Side-chain replacements in a minibinder against thioredoxin

The binder covered the face of thioredoxin around its active-site loop, where an exposed tryptophan lies beside a hydrophobic patch, a stretch of accessible backbone and a rim of charged side chains. All structures and binding outcomes described here were computed by a prediction model, and none was measured experimentally.

Thioredoxin sequence: MPILQVVDSSFEAEVIKSDRIVLVDFWAHWCGPCRMIAPVVNEIANEYQNVIKVVKVDTDSNPAIAAEYGIRSIPTIMIFKNGTRVDTVIGAVPKSTLINTLDKYL

Starting minibinder, 91 residues: NSLSEEEKVRRLLAYLRELYRRVKERLGGDPPELSEEDLREMARSIVKAYASGLPERKAEGIALIVFESMGADDEEAREALWFVVRLARGQ

Predicted complex (target, then binder):
């Protein structure tokens, strides 16, 4: 299943009001490093599919969300728990880094 | 003077190529490189943001994400933003 693309109008419902931990992948189509990390994010989404929710936000189409959460560069991964941001990972990092970060909140 | 979106993309792409070259020189050139197509899509994204009717602050946000994602420092990003604003106004 493709990872859900979340927009300005659905971010509250999909991320803030989620009962599960949400991993949010901030990206844009022009971002080469975002494309490099995309398969890693897909693997995590599959491996943790009953534990976490994984969504993507296109910063070109959703500048309000990007501004609200202080996105300064992409790729940026944010982890939300109980409607609040609990961690941020900047840049195209290895899968082990993302998993180690995510495991802190499980 | 009224520039077409295509001409704005062409001029901004030229600027982004030079900015990227300077940033790579400053940073030592080791990170994964941006392709020519990446730079072109960056230019298109910025031009589209300014043409889309978004509040100017939001269009600036899109542009700044592009510049910072290229590795631009604060001074480089401010100079690039000034160029973009003039370009969007047809100057």
């Amino acid at each position: 299943m493709p990872i859900l693309q979340v927009v300005d109008s659905s971010f509250e419902a999909e991320v803030i009001k989620s009962d599960r931990i949400v991993l949010v992948d901030f990206w844009a189509h022009w971002c080469g490093p975002c494309r490099m990390i995309a398969p890693v994010v897909n693997e995590i989404a599959n491996e943790y599919q009953n534990v976490i929710k994984v969504v993507k936000v296109d910063t070109d189409s959703n500048p309000a969300i990007a501004a609200e959460y202080g996105i300064r560069s992409i790729p940026t991964i944010m982890i939300f728990k109980n409607g609040t941001r609990v961690d941020t990972v900047i840049g195209a990092v290895p899968k082990s880094t993302l998993i180690n970060t995510l495991d802190k909140y499980l | 003077n009224s520039l077409s979106e295509e001409e704005k993309v062409r001029r901004l792409l030229a600027y982004l190529r030079e900015l990227y070259r300077r940033v790579k020189e400053r940073l030592g050139g080791d990170p994964p490189e941006l392709s020519e197509e990446d730079l072109r899509e960056m230019a298109r994204s910025i031009v589209k943001a300014y043409a889309s009717g978004l509040p100017e602050r939001k269009a600036e946000g899109i542009a700044l994400i592009v510049f910072e994602s290229m590795g631009a420092d604060d001074e480089e990003a401010r100079e690039a933003l000034w160029f973009v604003v003039r370009l969007a106004r047809g100057q």

The binder's second and third helices surrounded target Trp30 with Glu41, Met42, Ile65, Val66 and Ser69. Nearby, binder Lys58 and Ile62 lay against target Pro63, and binder Asp38, Glu41, Ser45 and Ser69 made polar contacts. Each design was built on, and compared with, the best design so far, initially this starting sequence.

The first design combined E68Q and S69L in the third helix. Binder Glu68 had rested against target Arg72, while Ser69 touched target Trp30 and hydrogen-bonded to the backbone of target Ile74. Predicted affinity fell sharply, and the binder could not be placed reliably. Leucine cannot make serine's side-chain hydrogen bond, though either replacement could have been responsible.

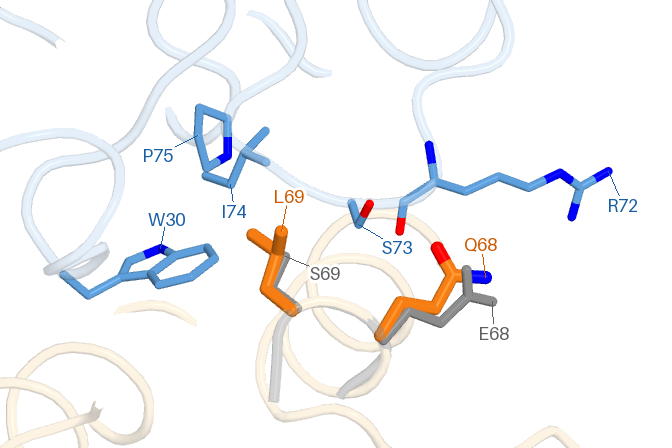
E68Q and S69L near target Trp30, Arg72 and Ile74, with old side chains gray, new ones orange and target residues blue. The close-ups each come from a single predicted structure, whose polar contacts are dashed; only those that persist from model to model count as bonds in the text.

I62V and I65Y changed two isoleucines of the same helix. Ile62 had contacted target Asp60 and Pro63, and Ile65 target Trp30 and Ile74. This design was expected to be a much weaker binder and gave no dependable complex. Shrinking one side chain while enlarging the other may have spoiled the fit.

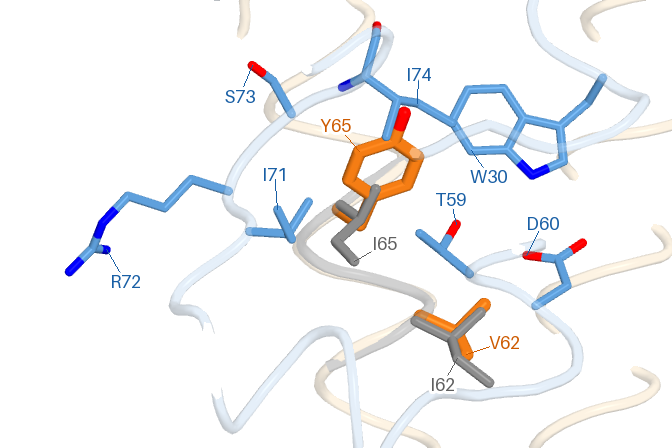
I62V and I65Y laid onto the earlier pose, near target Trp30, Asp60 and Ile74.

S45K and S69V replaced two binder serines, Ser45 in the second helix, hydrogen-bonded to target Asp60, and Ser69, bonded to the target backbone. The pair was predicted to be strongly deleterious, leaving the binding mode uncertain. Lysine might in principle pair with aspartate, but that evidently did not make up for losing both hydroxyls.

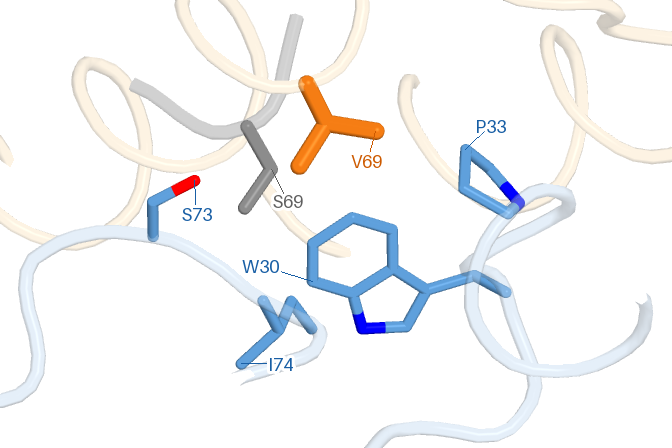
S69V beside target Trp30, Ser73 and Ile74.

S69E altered only the binder serine lying against target Trp30 and Ile74. Predicted affinity dropped steeply, with no trustworthy placement. A long, charged side chain probably could not be accommodated so close to the target's ring and backbone.

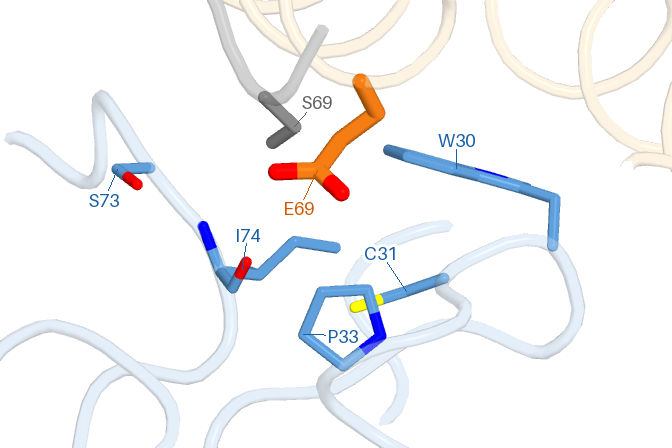
S69E with target Trp30, Cys31 and Ile74.

I65Y was then made alone, at the binder isoleucine spanning target Trp30 and Ile74. The design was expected to bind far more weakly, and its contacts could not be assigned. Tyrosine was thus damaging without I62V, presumably because its rigid ring was too bulky.

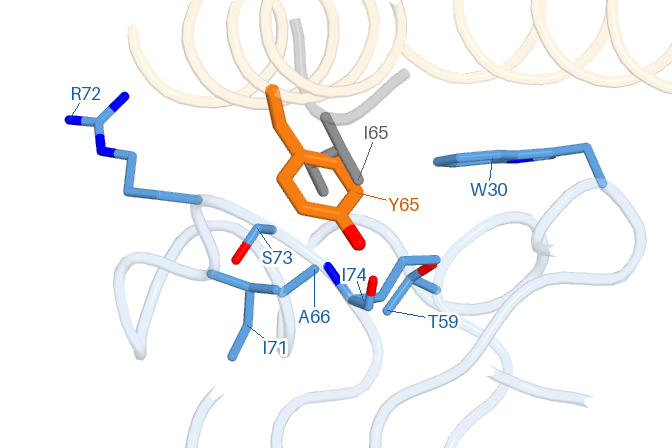
I65Y among target Trp30, Thr59, Ile71 and Ile74.

S45H and S69N put other polar groups at the serines bonded to target Asp60 and Ile74. Together they were predicted to be highly deleterious, and no clear complex emerged. Both new residues can form hydrogen bonds, which suggests that size and geometry mattered at one or both sites.

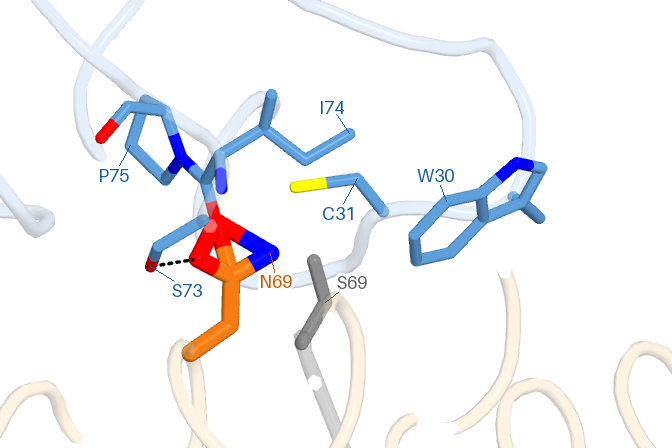
S69N near target Trp30, Ser73 and Ile74.

I65A shortened the binder side chain between target Trp30 and Ile74. Predicted affinity fell a long way, and the binder's position became uncertain. Alanine probably left a gap; taken with tyrosine, it suggested a space suited to a medium-sized hydrophobic residue.

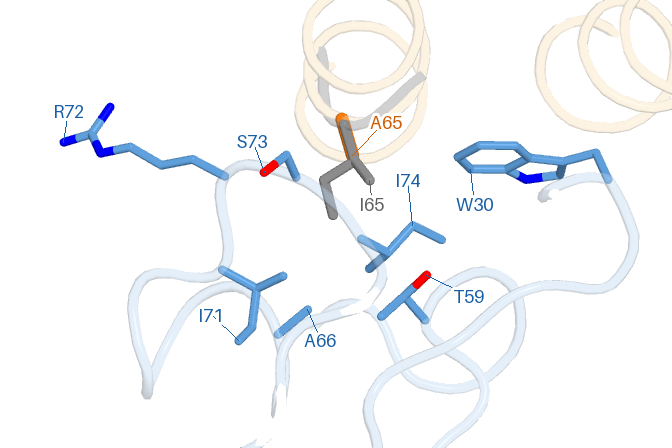
I65A laid onto the earlier pose, near target Trp30, Ile71 and Ile74.

D38A removed the second-helix carboxylate that formed a salt bridge with target Arg35. This was expected to be a much weaker binder, with no reliable bound structure. Alanine suits a helix well, so the lost charge pair was the likelier cause.

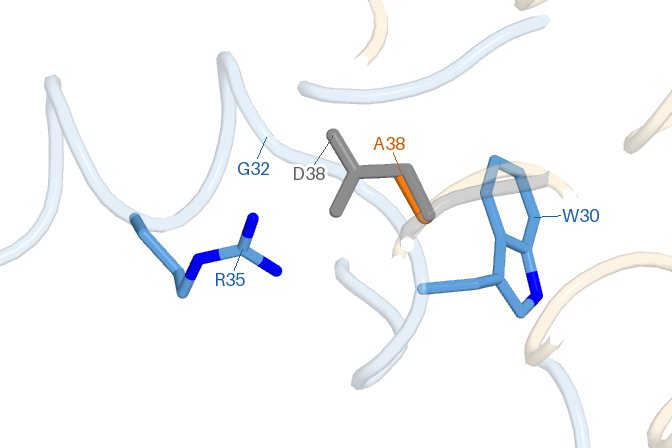
D38A laid onto the earlier pose, beside target Trp30 and Arg35.

E33P, in a binder loop, came with G61K in the third helix. Neither original residue had touched the target consistently. Predicted affinity rose, and both replacements were carried forward in the new best design so far. Binder Pro33 met the target's own Pro33, while binder Lys61 lay along target Ala66 and Ala67 and hydrogen-bonded to the backbone of target Ile71. Binder Ile65 also gained contact with target Thr59, and binder Ser69 with target Ser73. The pair apparently widened the interface, though this comparison could not divide the credit.

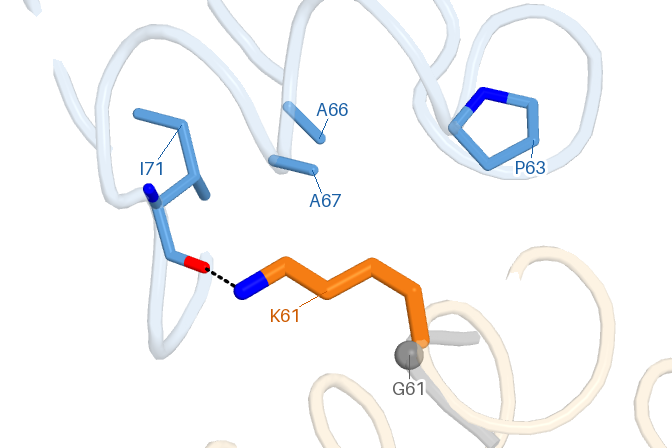
G61K with target Pro63, Ala66, Ala67 and Ile71.

On that background, D38V replaced the aspartate paired with target Arg35. It was predicted to be severely deleterious, and the complex was poorly defined. Valine, like alanine, is uncharged, again pointing to the salt bridge.

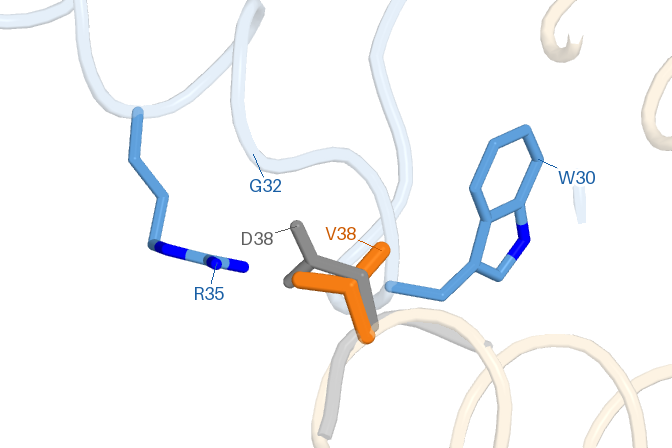
D38V laid onto the earlier pose, near target Trp30, Gly32 and Arg35.

S45M exchanged the binder hydroxyl bonded to target Asp60 for a longer, nonpolar side chain. Predicted affinity fell greatly, without a credible binding mode. Changed alone, Ser45 now appeared important in itself, whether for its hydrogen bond or its small size.

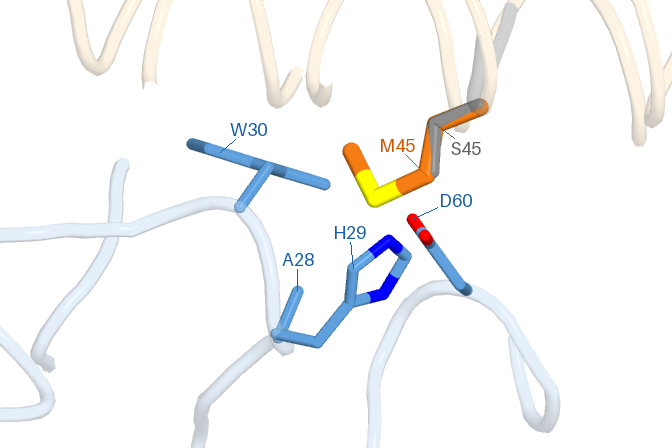
S45M laid onto the earlier pose, beside target His29, Trp30 and Asp60.

I62S changed the binder isoleucine resting on target Asp60 and Pro63. The design was expected to be a far weaker binder. Ser62 made no persistent contact, and binder Lys58, Lys61 and Ile65 lost touch with target Pro63, Ala66 and Thr59, respectively. Isoleucine's bulk seemed to help seat this whole stretch of helix.

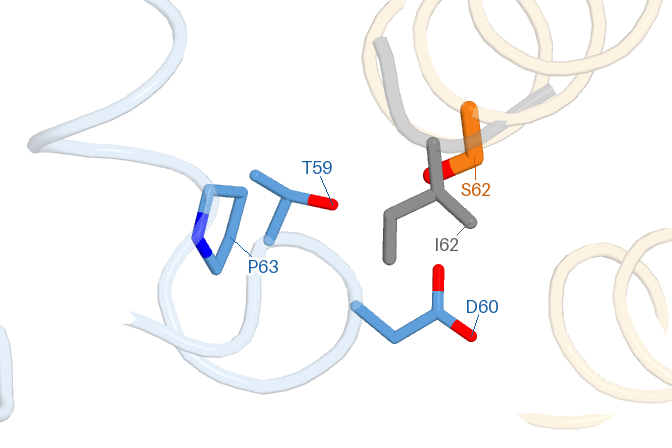
I62S with target Thr59, Asp60 and Pro63.

D38I and L64F replaced the partner of target Arg35 and a third-helix leucine that only grazed target Arg72. Predicted affinity dropped sharply, and the binder had no well-defined placement. Losing Asp38 could have been enough, judging from alanine and valine, so the phenylalanine's effect remained unknown.

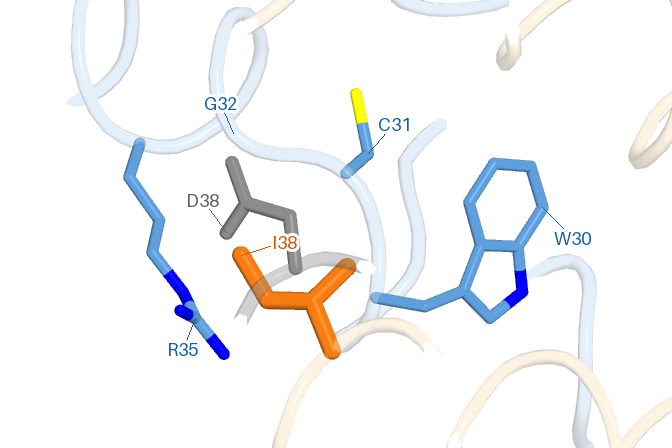
D38I near target Trp30, Gly32 and Arg35.

K61G restored glycine where the binder lysine reached target Ala66, Ala67 and Ile71, leaving binder Pro33 in place. It was predicted to be deleterious. The lysine's contacts disappeared, as did those of binder Ile65 with target Thr59 and binder Ser69 with target Ser73. This isolated a contribution from Lys61, which was kept. Its aliphatic stem probably covered the alanines while its amine reached the backbone.

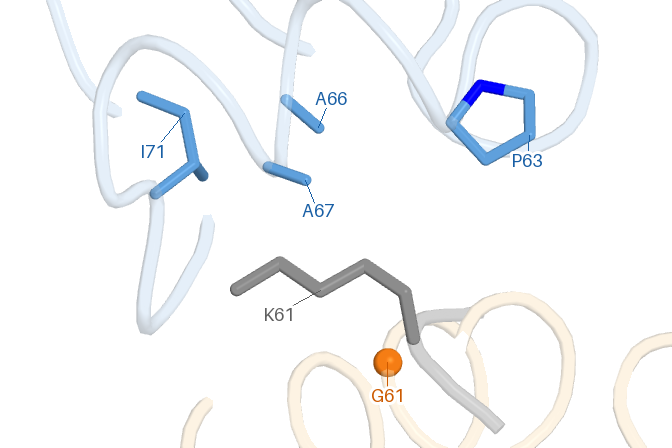
K61G beside target Ala66, Ala67 and Ile71.

E68G removed a binder glutamate that, in the best design so far, both lay against target Arg72 and formed a salt bridge with it. Predicted affinity rose greatly, and the replacement was carried forward. Gly68 only brushed target Arg72 and Ser73, while binder Ile65 gained contact with target Ile71. The contacts do not readily explain so large a gain, though removing the side chain may have let the helix settle more snugly.

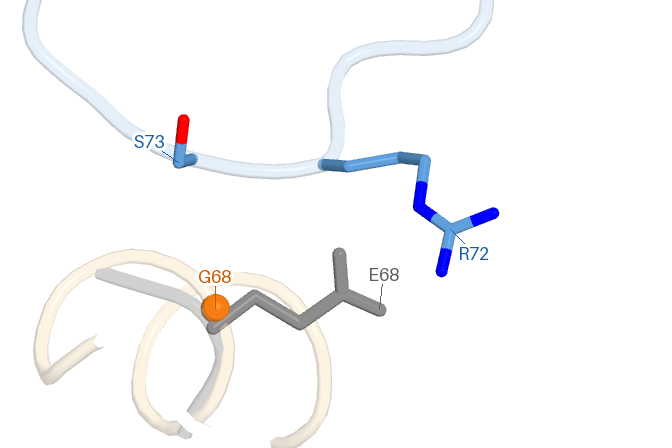
E68G with target Arg72 and Ser73.

I65M replaced the binder isoleucine, by now enclosed by target Trp30, Thr59, Ile71, Ser73 and Ile74. The design was expected to be a weaker binder and was set aside. Methionine kept those neighbours and added target Arg72, while binder Leu34 and Ser45 came against target Pro33 and Trp30, respectively. However, the hydrogen bonds from binder Glu41 to target His29 and binder Ser45 to target Asp60 were lost, along with binder Lys61's contact with target Ala66. The longer side chain may have nudged the binder out of register.

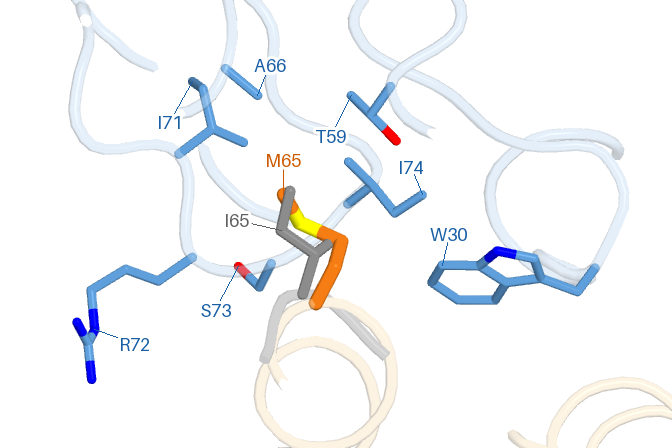
I65M among target Trp30, Thr59, Ile71, Arg72 and Ile74.

I62A and D74H altered the isoleucine touching target Asp60 and Pro63 and a fourth-helix aspartate that formed a salt bridge with target Arg72. The pair was predicted to be strongly deleterious, with no dependable complex. Trimming Ile62 was a plausible cause given I62S, but the cost of changing Asp74 could not be separated.

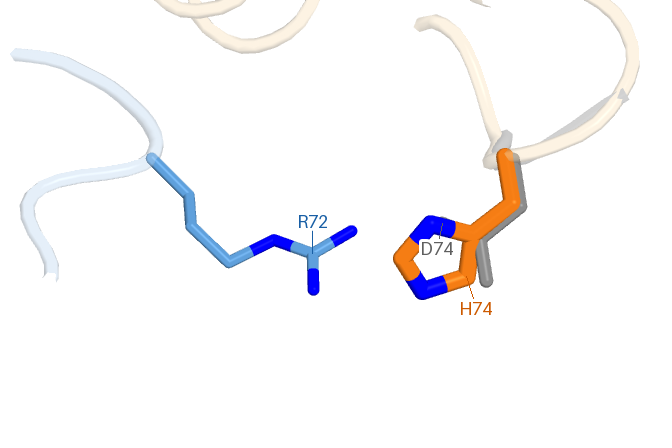
D74H laid onto the earlier pose, beside target Arg72.

L34Y changed a binder loop leucine that made only glancing contact with target Pro33. Predicted affinity rose, and the replacement was kept. Tyr34 lay against target Trp30, Cys31 and Pro33, its broad ring probably covering nonpolar surface at the active site that leucine had left open.

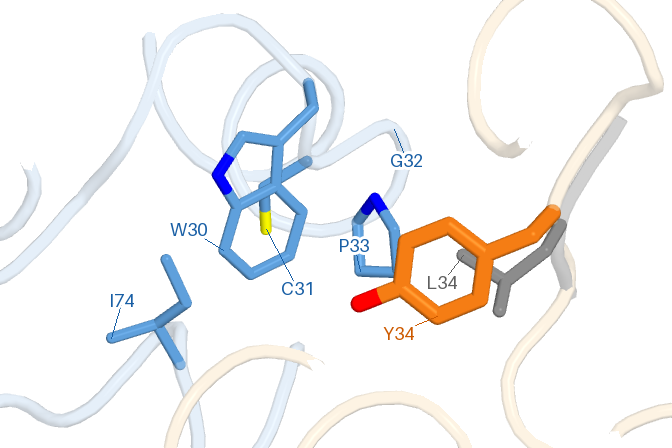
L34Y with target Trp30, Cys31, Gly32 and Pro33.

The best design overall carried E33P, L34Y, G61K and E68G. It was expected to be a much stronger binder than the start, and its interface was modelled with confidence.

Its sequence: NSLSEEEKVRRLLAYLRELYRRVKERLGGDPPPYSEEDLREMARSIVKAYASGLPERKAEKIALIVFGSMGADDEEAREALWFVVRLARGQ

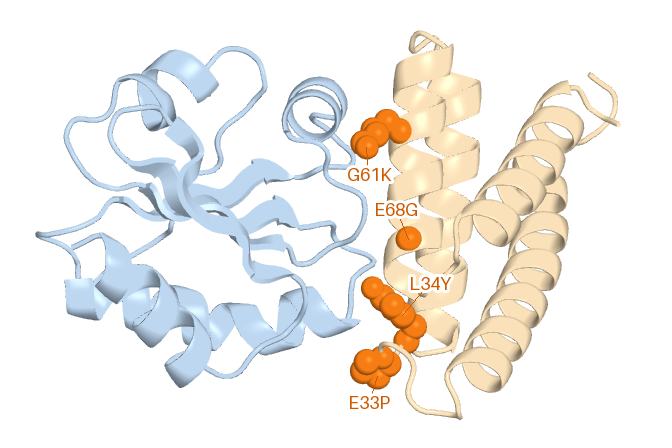
The whole final complex, with thioredoxin pale blue, the binder pale orange and the side chains that differ from the start as orange spheres.

The predictions favored a close hydrophobic fit around target Trp30, with isoleucine at binder position 65 preferred to alanine, methionine or tyrosine, and another isoleucine at 62 against target Pro63. Binder Glu41, Met42 and Val66 also lined the tryptophan but were never varied. Short polar residues suited the anchoring sites: binder Asp38 for target Arg35, Ser45 for target Asp60, and Ser69 for the backbone of target Ile74. At the edges, the predictions favored tyrosine at binder position 34, lysine at 61, and glycine over glutamate at 68 despite the lost salt bridge; the separate value of binder Pro33 and Asp74 remained unresolved. They argued against removing the charge at 38, enlarging either serine, shrinking Ile62 or reshaping Ile65.